The target, profilin-3 from Dictyostelium discoideum: MTWQAYIDTNLIGSGFISAQILSSADGSSWANSNGFSVSATEAQHILSCFKDSNKASAMGITINNVKNFVLKADDKSIYAKKDAGGVVLVKTNQTILVAVYNSNLQPGAAANACEALGDYLREQGF

The starting binder, an antibody Fv: VH: QITLKESGPTLVKPTQTLTLTCTFSGFSLTRAFMQVSWIRQPPGKALEWLASIDWNDDKYNNPSLKSRLTVTKDTSKNQVVLTMTNMDPVDTATYYCARSWGFADSGTAVSVWGQGTLVTVSS VL: DIQMTQSPSSLSTSVGDRVTITCRASQGISNYLAWYQQKPGKAPKLLIYAASSLKSGVASRFSGSGSGTDFTFTISSLQPEDVATYFCQQALSYIGTFGQGTKLEIK

Modelled complex:
């Protein structure tokens, strides 16, 4: 199993600038794009936001000390923006996908790619 | 549940054009990486990949069939259409429509097949 | 065009036997290899993708191995319901190619 291949091909290859796959159980890292990792505090906040989406809306999503404004949040997905970029978070049974984009990737295309990977992982039993 | 179903004529005369429609449900061809393909199987023979179309509207035709194949999609109707020109009795086969995941590990592996439709080419 | 050569073309064995089918690609395809089961009059069914990954819901007696050009499909203990034609597919290219199939029968 190569979690890194999903990062490199399906996320970075779609135009995300940074990506990471976390365990949904404890927020530990399974794979990440070169030089990118959320802090332990940021990972725990993300986990708590999937447990309570009102928290995401109230507090936003912070990635490497950059706060993003939440546009949509539920138990499976959180979309957040900062200026022309943002972050898409997708939770599966065993994973959380963290995918950061800038102005070179449209928010709708970003959501589509990350959600598609989430759907695929769910279909594979993750 | 994901399903795909082929529809179109079951009998075609030589030189005529075959048009087949794949209608699918349980997924959308607007979802990233998704690919729908046409694959045929002559009676008692190997499977042959014909053509593919993906979410990004990129199209791929089997080079051995060259310009005989056209594939198009209508994502609002969840349909993919194959057109195959200049049919010949050797083109008699069961025609399948098929979905591939398109991810880094699965590539073009076919995750779900339609039931298939037998097309007979005879005078 | 990547050609897939599958062997044997047919096989007749007994319930409980180990079944081995091989597939060779004309050029390296890494682990982009899928295995399918097709029962008479039915559409194919995906069993294995990425050479060794078992599709969800597929029985654990089915397995695959190999990389590069040489691949193996194994049924550890043949069951009556496994009577079918099995075939491989290279999944590297946008236009996949298939082996000619192995017809598996019970004696």
């Amino acid at each position: 199993m190569t979690w890194q291949a999903y990062i490199d091909t399906n996320l970075i290859g779609s135009g995300f600038i940074s990506a990471q796959i976390l365990s949904s159980a404890d927020g530990s890292s399974w794979a990440n794009s070169n030089g990118f990792s959320v802090s332990a505090t940021e990972a725990q906040h993300i986990l708590s936001c999937f447990k309570d989406s009102n928290k995401a809306s109230a507090m936003g999503i912070t990635i490497n000390n950059v706060k993003n404004f939440v546009l949509k949040a539920d138990d499976k997905s959180i979309y957040a923006k900062k200026d022309a970029g943002g972050v898409v978070l997708v939770k599966t049974n065993q994973t959380i996908l963290v995918a950061v984009y800038n102005s070179n990737l449209q928010p709708g295309a970003a959501a589509n790619a990350c959600e598609a990977l989430g759907d695929y992982l769910r279909e594979q039993g993750f | 549940q994901i399903t795909l179903k082929e529809s179109g004529p079951t009998l075609v005369k030589p030189t005529q054009t075959l048009t087949l429609t794949c209608t699918f449900s349980g997924f959308s061809l607007t979802r990233a990486f998704m690919q729908v393909s046409w694959i045929r199987q002559p009676p008692g023979k190997a499977l042959e990949w014909l053509a593919s179309i993906d979410w990004n509207d990129d199209k791929y035709n089997n080079p051995s069939l060259k310009s005989r194949l056209t594939v198009t999609k209508d994502t609002s109707k969840n349909q993919v259409v194959l057109t195959m020109t200049n049919m010949d009795p050797v083109d008699t086969a069961t025609y399948y429509c098929a979905r591939s995941w398109g991810f880094a590990d699965s590539g073009t592996a076919v995750s779900v097949w339609g039931q298939g439709t037998l097309v007979t080419v005879s005078s | 065009d990547i050609q897939m050569t599958q062997s044997p073309s047919s096989l007749s064995t007994s319930v409980g036997d180990r079944v081995t089918i091989t597939c060779r690609a004309s050029q390296g395809i890494s682990n982009y290899l899928a295995w399918y089961q097709q029962k008479p009059g039915k559409a194919p069914k995906l069993l294995i993708y990425a050479a060794s990954s078992l599709k969800s819901g597929v029985a654990s007696r089915f397995s695959g191995s190999g990389s590069g050009t040489d691949f193996t499909f194994t049924i550890s203990s043949l069951q009556p319901e496994d009577v079918a034609t099995y075939f491989c597919q290279q999944a590297l290219s946008y236009i996949g190619t298939f082996g000619q199939g192995t017809k598996l029968e019970i004696k």

The site was mostly helical, combining target residues near the N-terminus with a stretch from N112 to Q124. Heavy-chain loop CDR-H1 lay against target N112 and A116, while CDR-H3 reached from target Y6 and N10 across to Y120 and E123. Positions are numbered sequentially along each chain, not by an antibody scheme. All structures and binding effects here were computed, and would need experiments to confirm them.

Each candidate was built on the best design so far, the template. The first made four heavy-chain substitutions: R to H at position 31, W to S at 101, F to W at 103 and A to L at 104. On the target, the arginine had paired with D119, the tryptophan had hydrogen-bonded to E123, the phenylalanine had touched N10, A116, L117 and Y120, and the alanine had met A5, T9 and N10. Predicted affinity fell sharply. No reliable pose emerged, so the damage could not be traced to any one change.

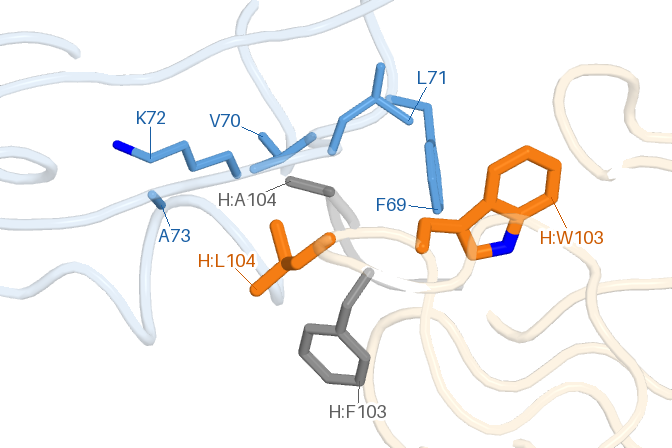
Heavy-chain A to L at 104 and F to W at 103, with the template overlaid on the new pose, old side chains gray, new ones orange and target F69 through A73 blue. Throughout, dashed lines are the polar contacts of just the one model drawn; only those that persist from model to model count as bonds in the text.

The second candidate changed F to M at heavy-chain position 103, amid target N10, A116, L117 and Y120, and S to A at 106, which had hydrogen-bonded to target Y120. It was predicted to bind more tightly and became the template. Methionine kept all four neighbors, while alanine only grazed Y120. A flexible side chain may have suited this patch better than a rigid ring, though neither substitution was tested alone.

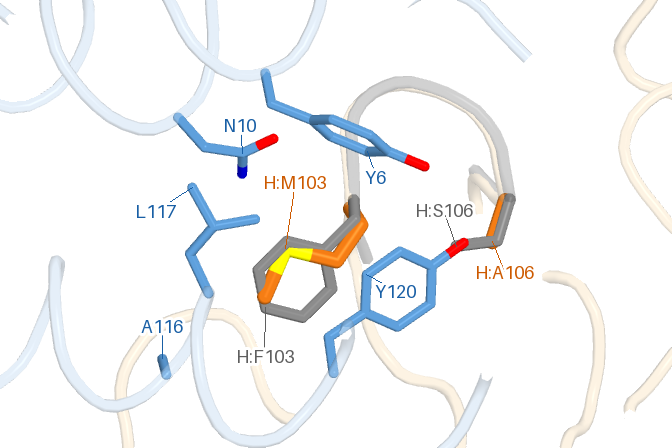
Heavy-chain F to M at 103 and S to A at 106, with target Y6, N10, A116, L117 and Y120.

Next came heavy-chain T to S at position 30, F to W at 33 and S to D at 111, with light-chain A to I at 91. The threonine backbone had bonded to target N112, the phenylalanine had rested on target N10, A113 and A116, and the others had no lasting contact. This candidate underperformed badly in silico. The tryptophan additionally reached target S14, the aspartate sat near target E123, and light-chain Y49 lost its hydrogen bond to target Q124. Repulsion between the two acids, or the larger ring, may have unsettled the fit.

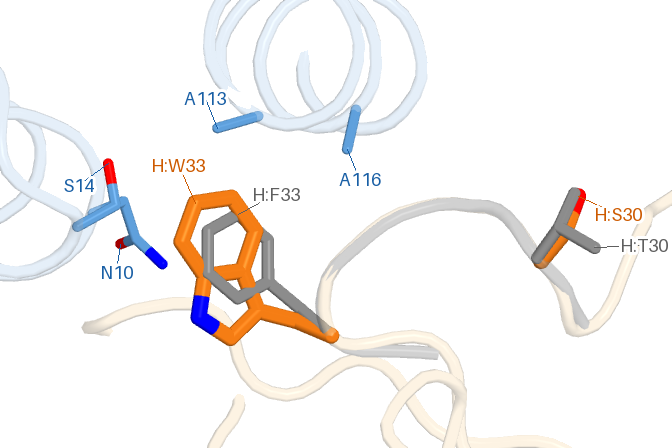
Heavy-chain F to W at 33 and T to S at 30, with target N10, S14, A113 and A116.

The fourth candidate changed G to L at heavy-chain position 102, which had brushed target N10, and V to I at 110, which had no regular partner. Predicted affinity rose, and both substitutions entered the template. Heavy-chain L102 now hydrogen-bonded through its backbone to target N10, and heavy-chain W101 traded target Q124 for A116 and D119. Replacing a flexible glycine may have steadied the loop, although the isoleucine could also have contributed.

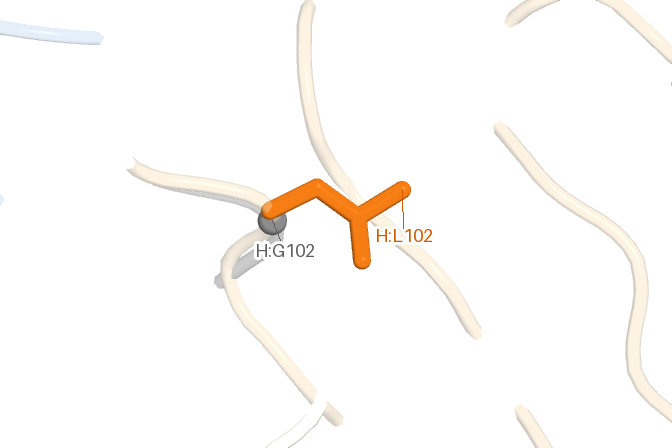
Heavy-chain G to L at position 102.

The fifth candidate changed Y to H at heavy-chain position 60 and T to N at 108, neither of which had engaged the target. Predicted affinity held level, and the template stayed. Neither new residue engaged it either, which probably explained the indifference.

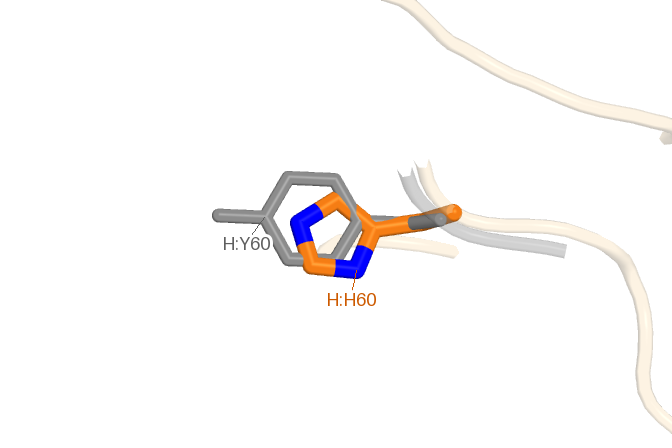
Heavy-chain Y to H at position 60.

Those two substitutions were then joined by heavy-chain N to D at position 56 and light-chain S to G at 30, also at positions without stable contact. This candidate matched the template in silico and was not kept. All four residues remained off the interface, and the loss of the bond from light-chain Y49 to target Q124 carried no evident cost.

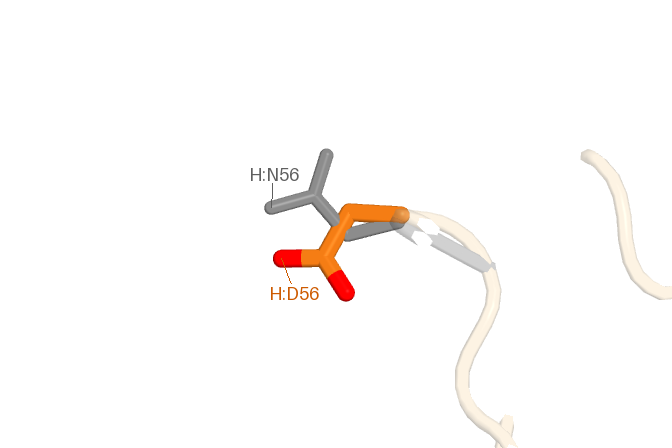
Heavy-chain N to D at position 56.

The seventh candidate paired heavy-chain T to N at position 108, away from the target, with light-chain N to S at 31, which had skimmed target M1. Predicted binding was essentially unchanged, so the template stood. The serine gave up that faint touch, suggesting that it mattered little.

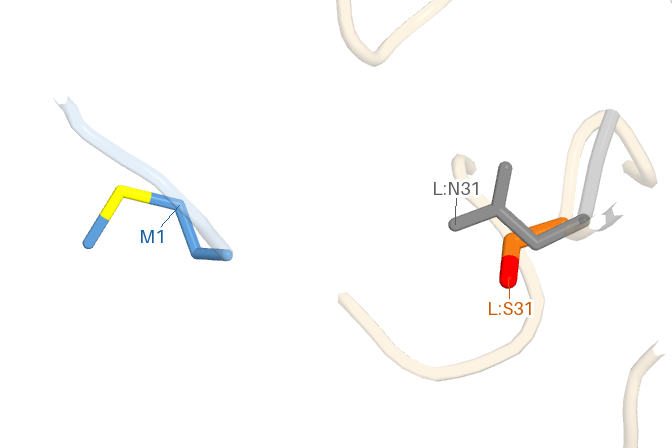
Light-chain N to S at position 31, with target M1.

The eighth combined heavy-chain T to N at position 108 with light-chain S to G at 30, both outside the contact surface. It performed on a par with the template in silico and was set aside. Light-chain S56 picked up target Q124, but the substituted residues still found no partner.

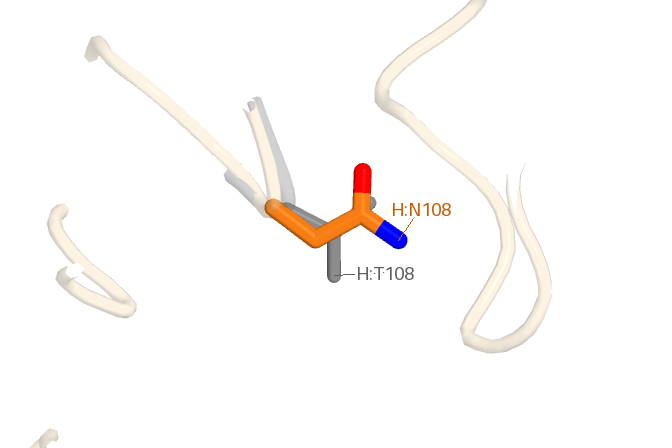
Heavy-chain T to N at position 108.

The ninth candidate carried heavy-chain Y to H at position 60 and light-chain S to G at 30, N to S at 31 and Y to S at 94. Only the asparagine had touched the target, faintly, at M1. The set was predicted to strengthen binding slightly and became the template. None of the new residues made a lasting contact, though heavy-chain A104 gained target Y6. That contact had also appeared in the seventh candidate without benefit, so the contacts left this small gain unexplained.

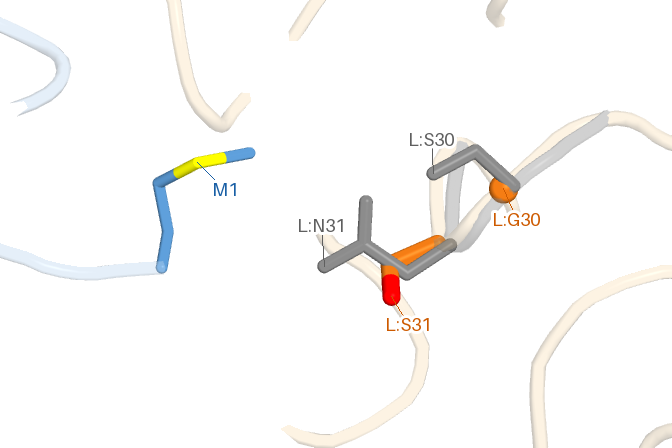
Light-chain N to S at 31 and S to G at 30, with target M1.

The tenth changed F to W at heavy-chain position 33, which had rested on target N10, A113 and A116, and A to T at 106, which had grazed target Y120. It was predicted to bind more weakly. The new tryptophan added target L117 and the threonine settled against Y120, but heavy-chain W101 lost target A116 and E123. Extra bulk may have displaced contacts more useful than those it created.

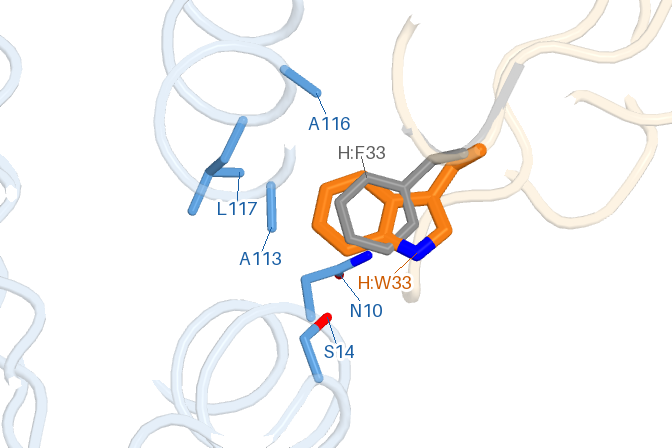
Heavy-chain F to W at position 33, with target N10, S14, A113, A116 and L117.

Then came heavy-chain D to Y at position 54, L to I at 102 and T to N at 108, with light-chain I to V at 95. Only the leucine had a steady contact, its backbone bond to target N10. Predicted affinity fell. That bond survived, and the one contact lost, heavy-chain D105 with target M1, had vanished harmlessly before. The contacts thus offered no clear reason, though isoleucine, branched close to the backbone, may have strained the loop.

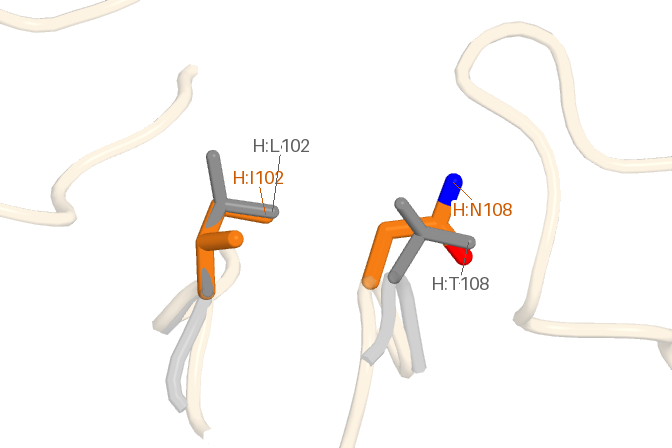
Heavy-chain L to I at 102 and T to N at 108.

The twelfth candidate changed W to Y at heavy-chain position 101 and D to V at 105. The tryptophan had covered target A116, D119, Y120 and E123, while the aspartate had touched target M1 and hydrogen-bonded to Y6 and Y120. The pair was predicted to weaken binding greatly. Tyrosine lost A116 and exchanged the hydrogen bond to E123 for one to the Y120 backbone, and valine merely leaned on Y6. A valine side chain cannot accept hydrogen bonds from tyrosine hydroxyls, which probably accounted for part of the loss.

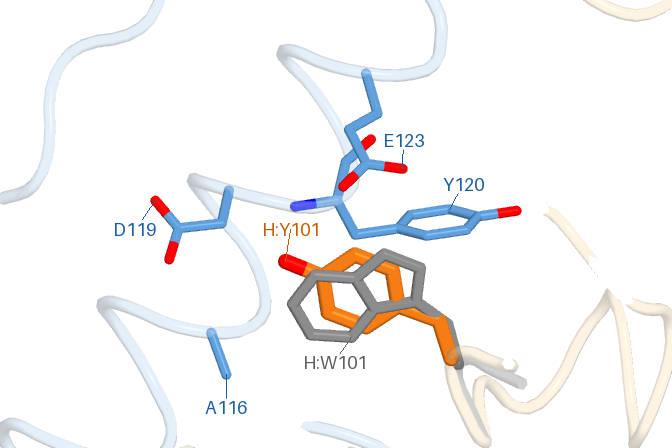
Heavy-chain W to Y at position 101, with target A116, D119, Y120 and E123.

The thirteenth carried heavy-chain R to T at position 31, A to Q at 32 and D to V at 105, plus light-chain Y to I at 32. In that order, the old residues had held target N112, A116 and D119; N112 and A113; M1, Y6 and Y120; and M1. It underperformed by a wide margin in silico, and its placement on the target was uncertain. Removing a salt bridge and the bonds to both tyrosines together was a plausible cause.

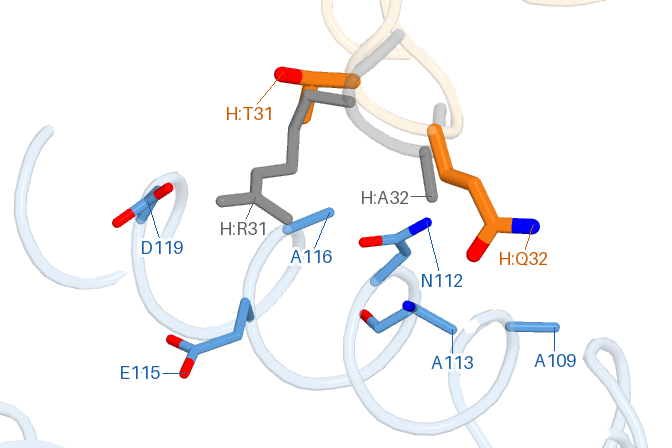
Heavy-chain A to Q at 32 and R to T at 31, with target N112, A113, A116 and D119 among the residues drawn.

The fourteenth changed W to L at heavy-chain position 101, which had spanned target A116, D119, Y120 and E123, and M to V at 103, which had touched target N10, L117 and Y120. Predicted affinity fell steeply. Leucine retained only Y120, valine no longer reached L117, and the salt bridge from heavy-chain R99 to target E123 broke. Both replacements were hydrophobic, but they apparently lacked the reach needed here, and leucine had no side-chain donor for E123.

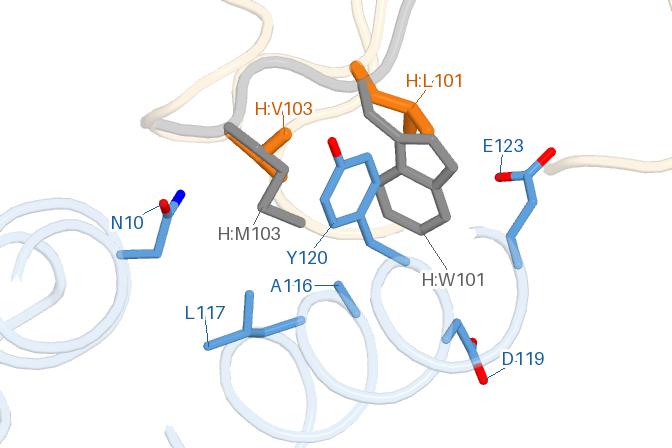
Heavy-chain W to L at 101 and M to V at 103, with target N10, A116, L117, D119, Y120 and E123.

Another candidate made heavy-chain D to Y at position 54 and light-chain S to G at 94, where neither residue had a consistent partner. Predicted affinity barely moved, and the template was retained. Both replacements stayed clear of the target, which suggested that this tyrosine alone had not caused the eleventh candidate's decline.

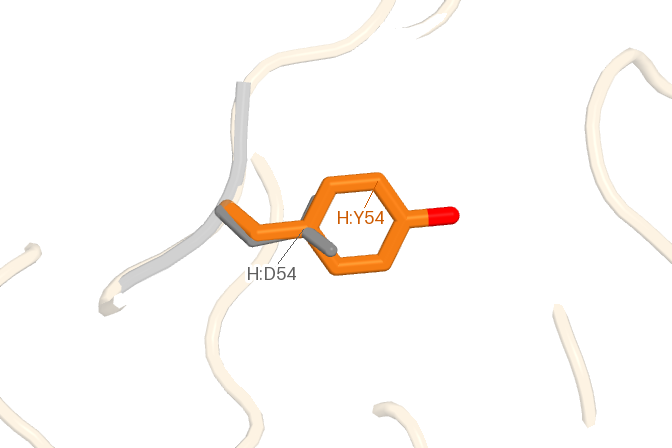
Heavy-chain D to Y at position 54.

The sixteenth made heavy-chain A to N at position 32, F to S at 33, A to N at 104 and D to E at 105. The first two had together covered target N10, N112, A113 and A116, the third had met target A5, Y6, T9 and N10, and the fourth had bridged target Y6 and Y120. It was predicted to bind far more weakly. With no trustworthy pose, one could only infer that making three nonpolar side chains polar, while lengthening the acid, had spoiled a close fit.

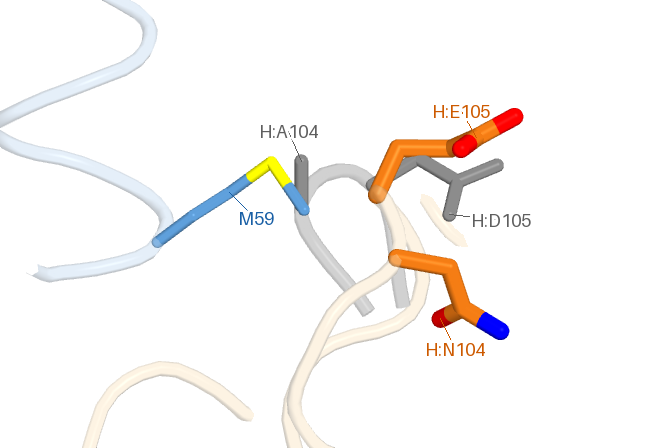
Heavy-chain A to N at 104 and D to E at 105, with the template overlaid on the new pose and target M59 drawn.

The seventeenth changed A to L at heavy-chain position 32, beside target N112 and A113, and D to M at 105, which had contacted target M1, Y6 and Y120. This candidate greatly underperformed in silico. Heavy-chain positions 30, 31 and 32 all lost their hydrogen bonds to target N112, and the methionine only brushed target A5. Leucine probably wedged CDR-H1 away, while methionine could not replace the carboxylate's bonds.

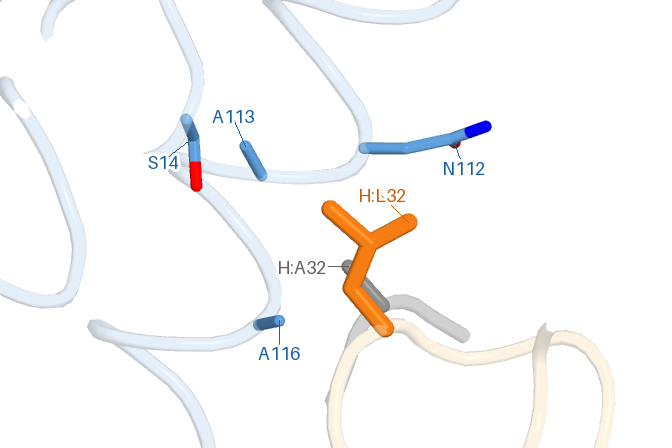
Heavy-chain A to L at position 32, with target S14, N112, A113 and A116.

The eighteenth changed W to N at heavy-chain position 55 and A to F at 106, which had made glancing contact with target N112 and Y120, respectively. Predicted binding was comparable, and the template remained. The asparagine made no lasting contact, the phenylalanine lay against Y120, and heavy-chain A104 lost target Y6. Position 106 seemed to have room for a large ring without clearly profiting from it.

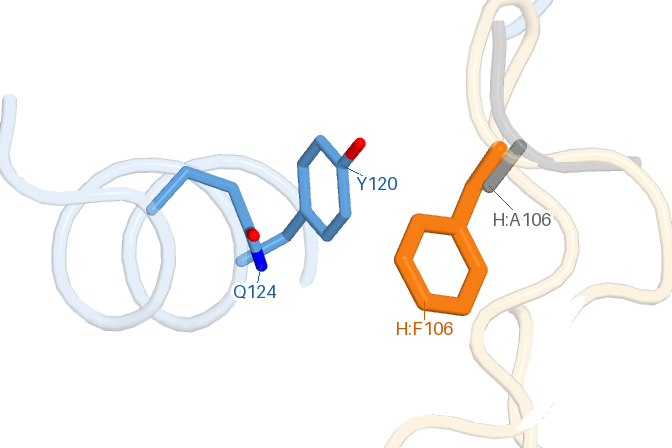
Heavy-chain A to F at position 106, with target Y120 and Q124.

The best design overall was therefore the ninth candidate, which far outperformed the starting antibody in silico and had a confidently modelled interface. It carried heavy-chain H60, L102, M103, A106 and I110, with light-chain G30, S31 and S94.

Its sequence: VH: QITLKESGPTLVKPTQTLTLTCTFSGFSLTRAFMQVSWIRQPPGKALEWLASIDWNDDKHNNPSLKSRLTVTKDTSKNQVVLTMTNMDPVDTATYYCARSWLMADAGTAISVWGQGTLVTVSS VL: DIQMTQSPSSLSTSVGDRVTITCRASQGIGSYLAWYQQKPGKAPKLLIYAASSLKSGVASRFSGSGSGTDFTFTISSLQPEDVATYFCQQALSSIGTFGQGTKLEIK

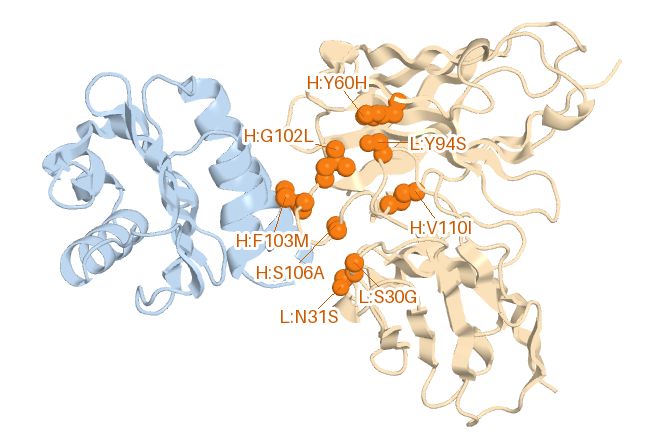
The whole final complex, with the target pale blue, the binder pale orange and side chains that differ from the start as orange spheres.

So what did this target want? The predictions favored an interface carried by two heavy-chain loops, although substitutions always came in groups, so each position's preference remained an inference. In CDR-H1, they favored backbone bonds from positions 30 and 32 to target N112, an arginine at 31 facing target D119, a small residue at 32 and a phenylalanine at 33.

In CDR-H3, they favored R99 and the broad, hydrogen-bonding ring of W101 facing target E123, with L102 and a small A104 offering their backbones to target N10. Heavy-chain position 103 did best with a flexible hydrophobic side chain long enough to reach target L117, and 105 with an aspartate bridging target Y6 and Y120. Light-chain Y32 and Y49 added peripheral contacts to target M1 and Q124.

The predictions disfavored enlarging heavy-chain position 32 or 33, shrinking 101, shortening M103, replacing R31 or D105, and placing an acid near target E123. Changes outside the contact surface did little, and the clearest predicted gains came from adjusting CDR-H3 while keeping its tryptophan and aspartate in place.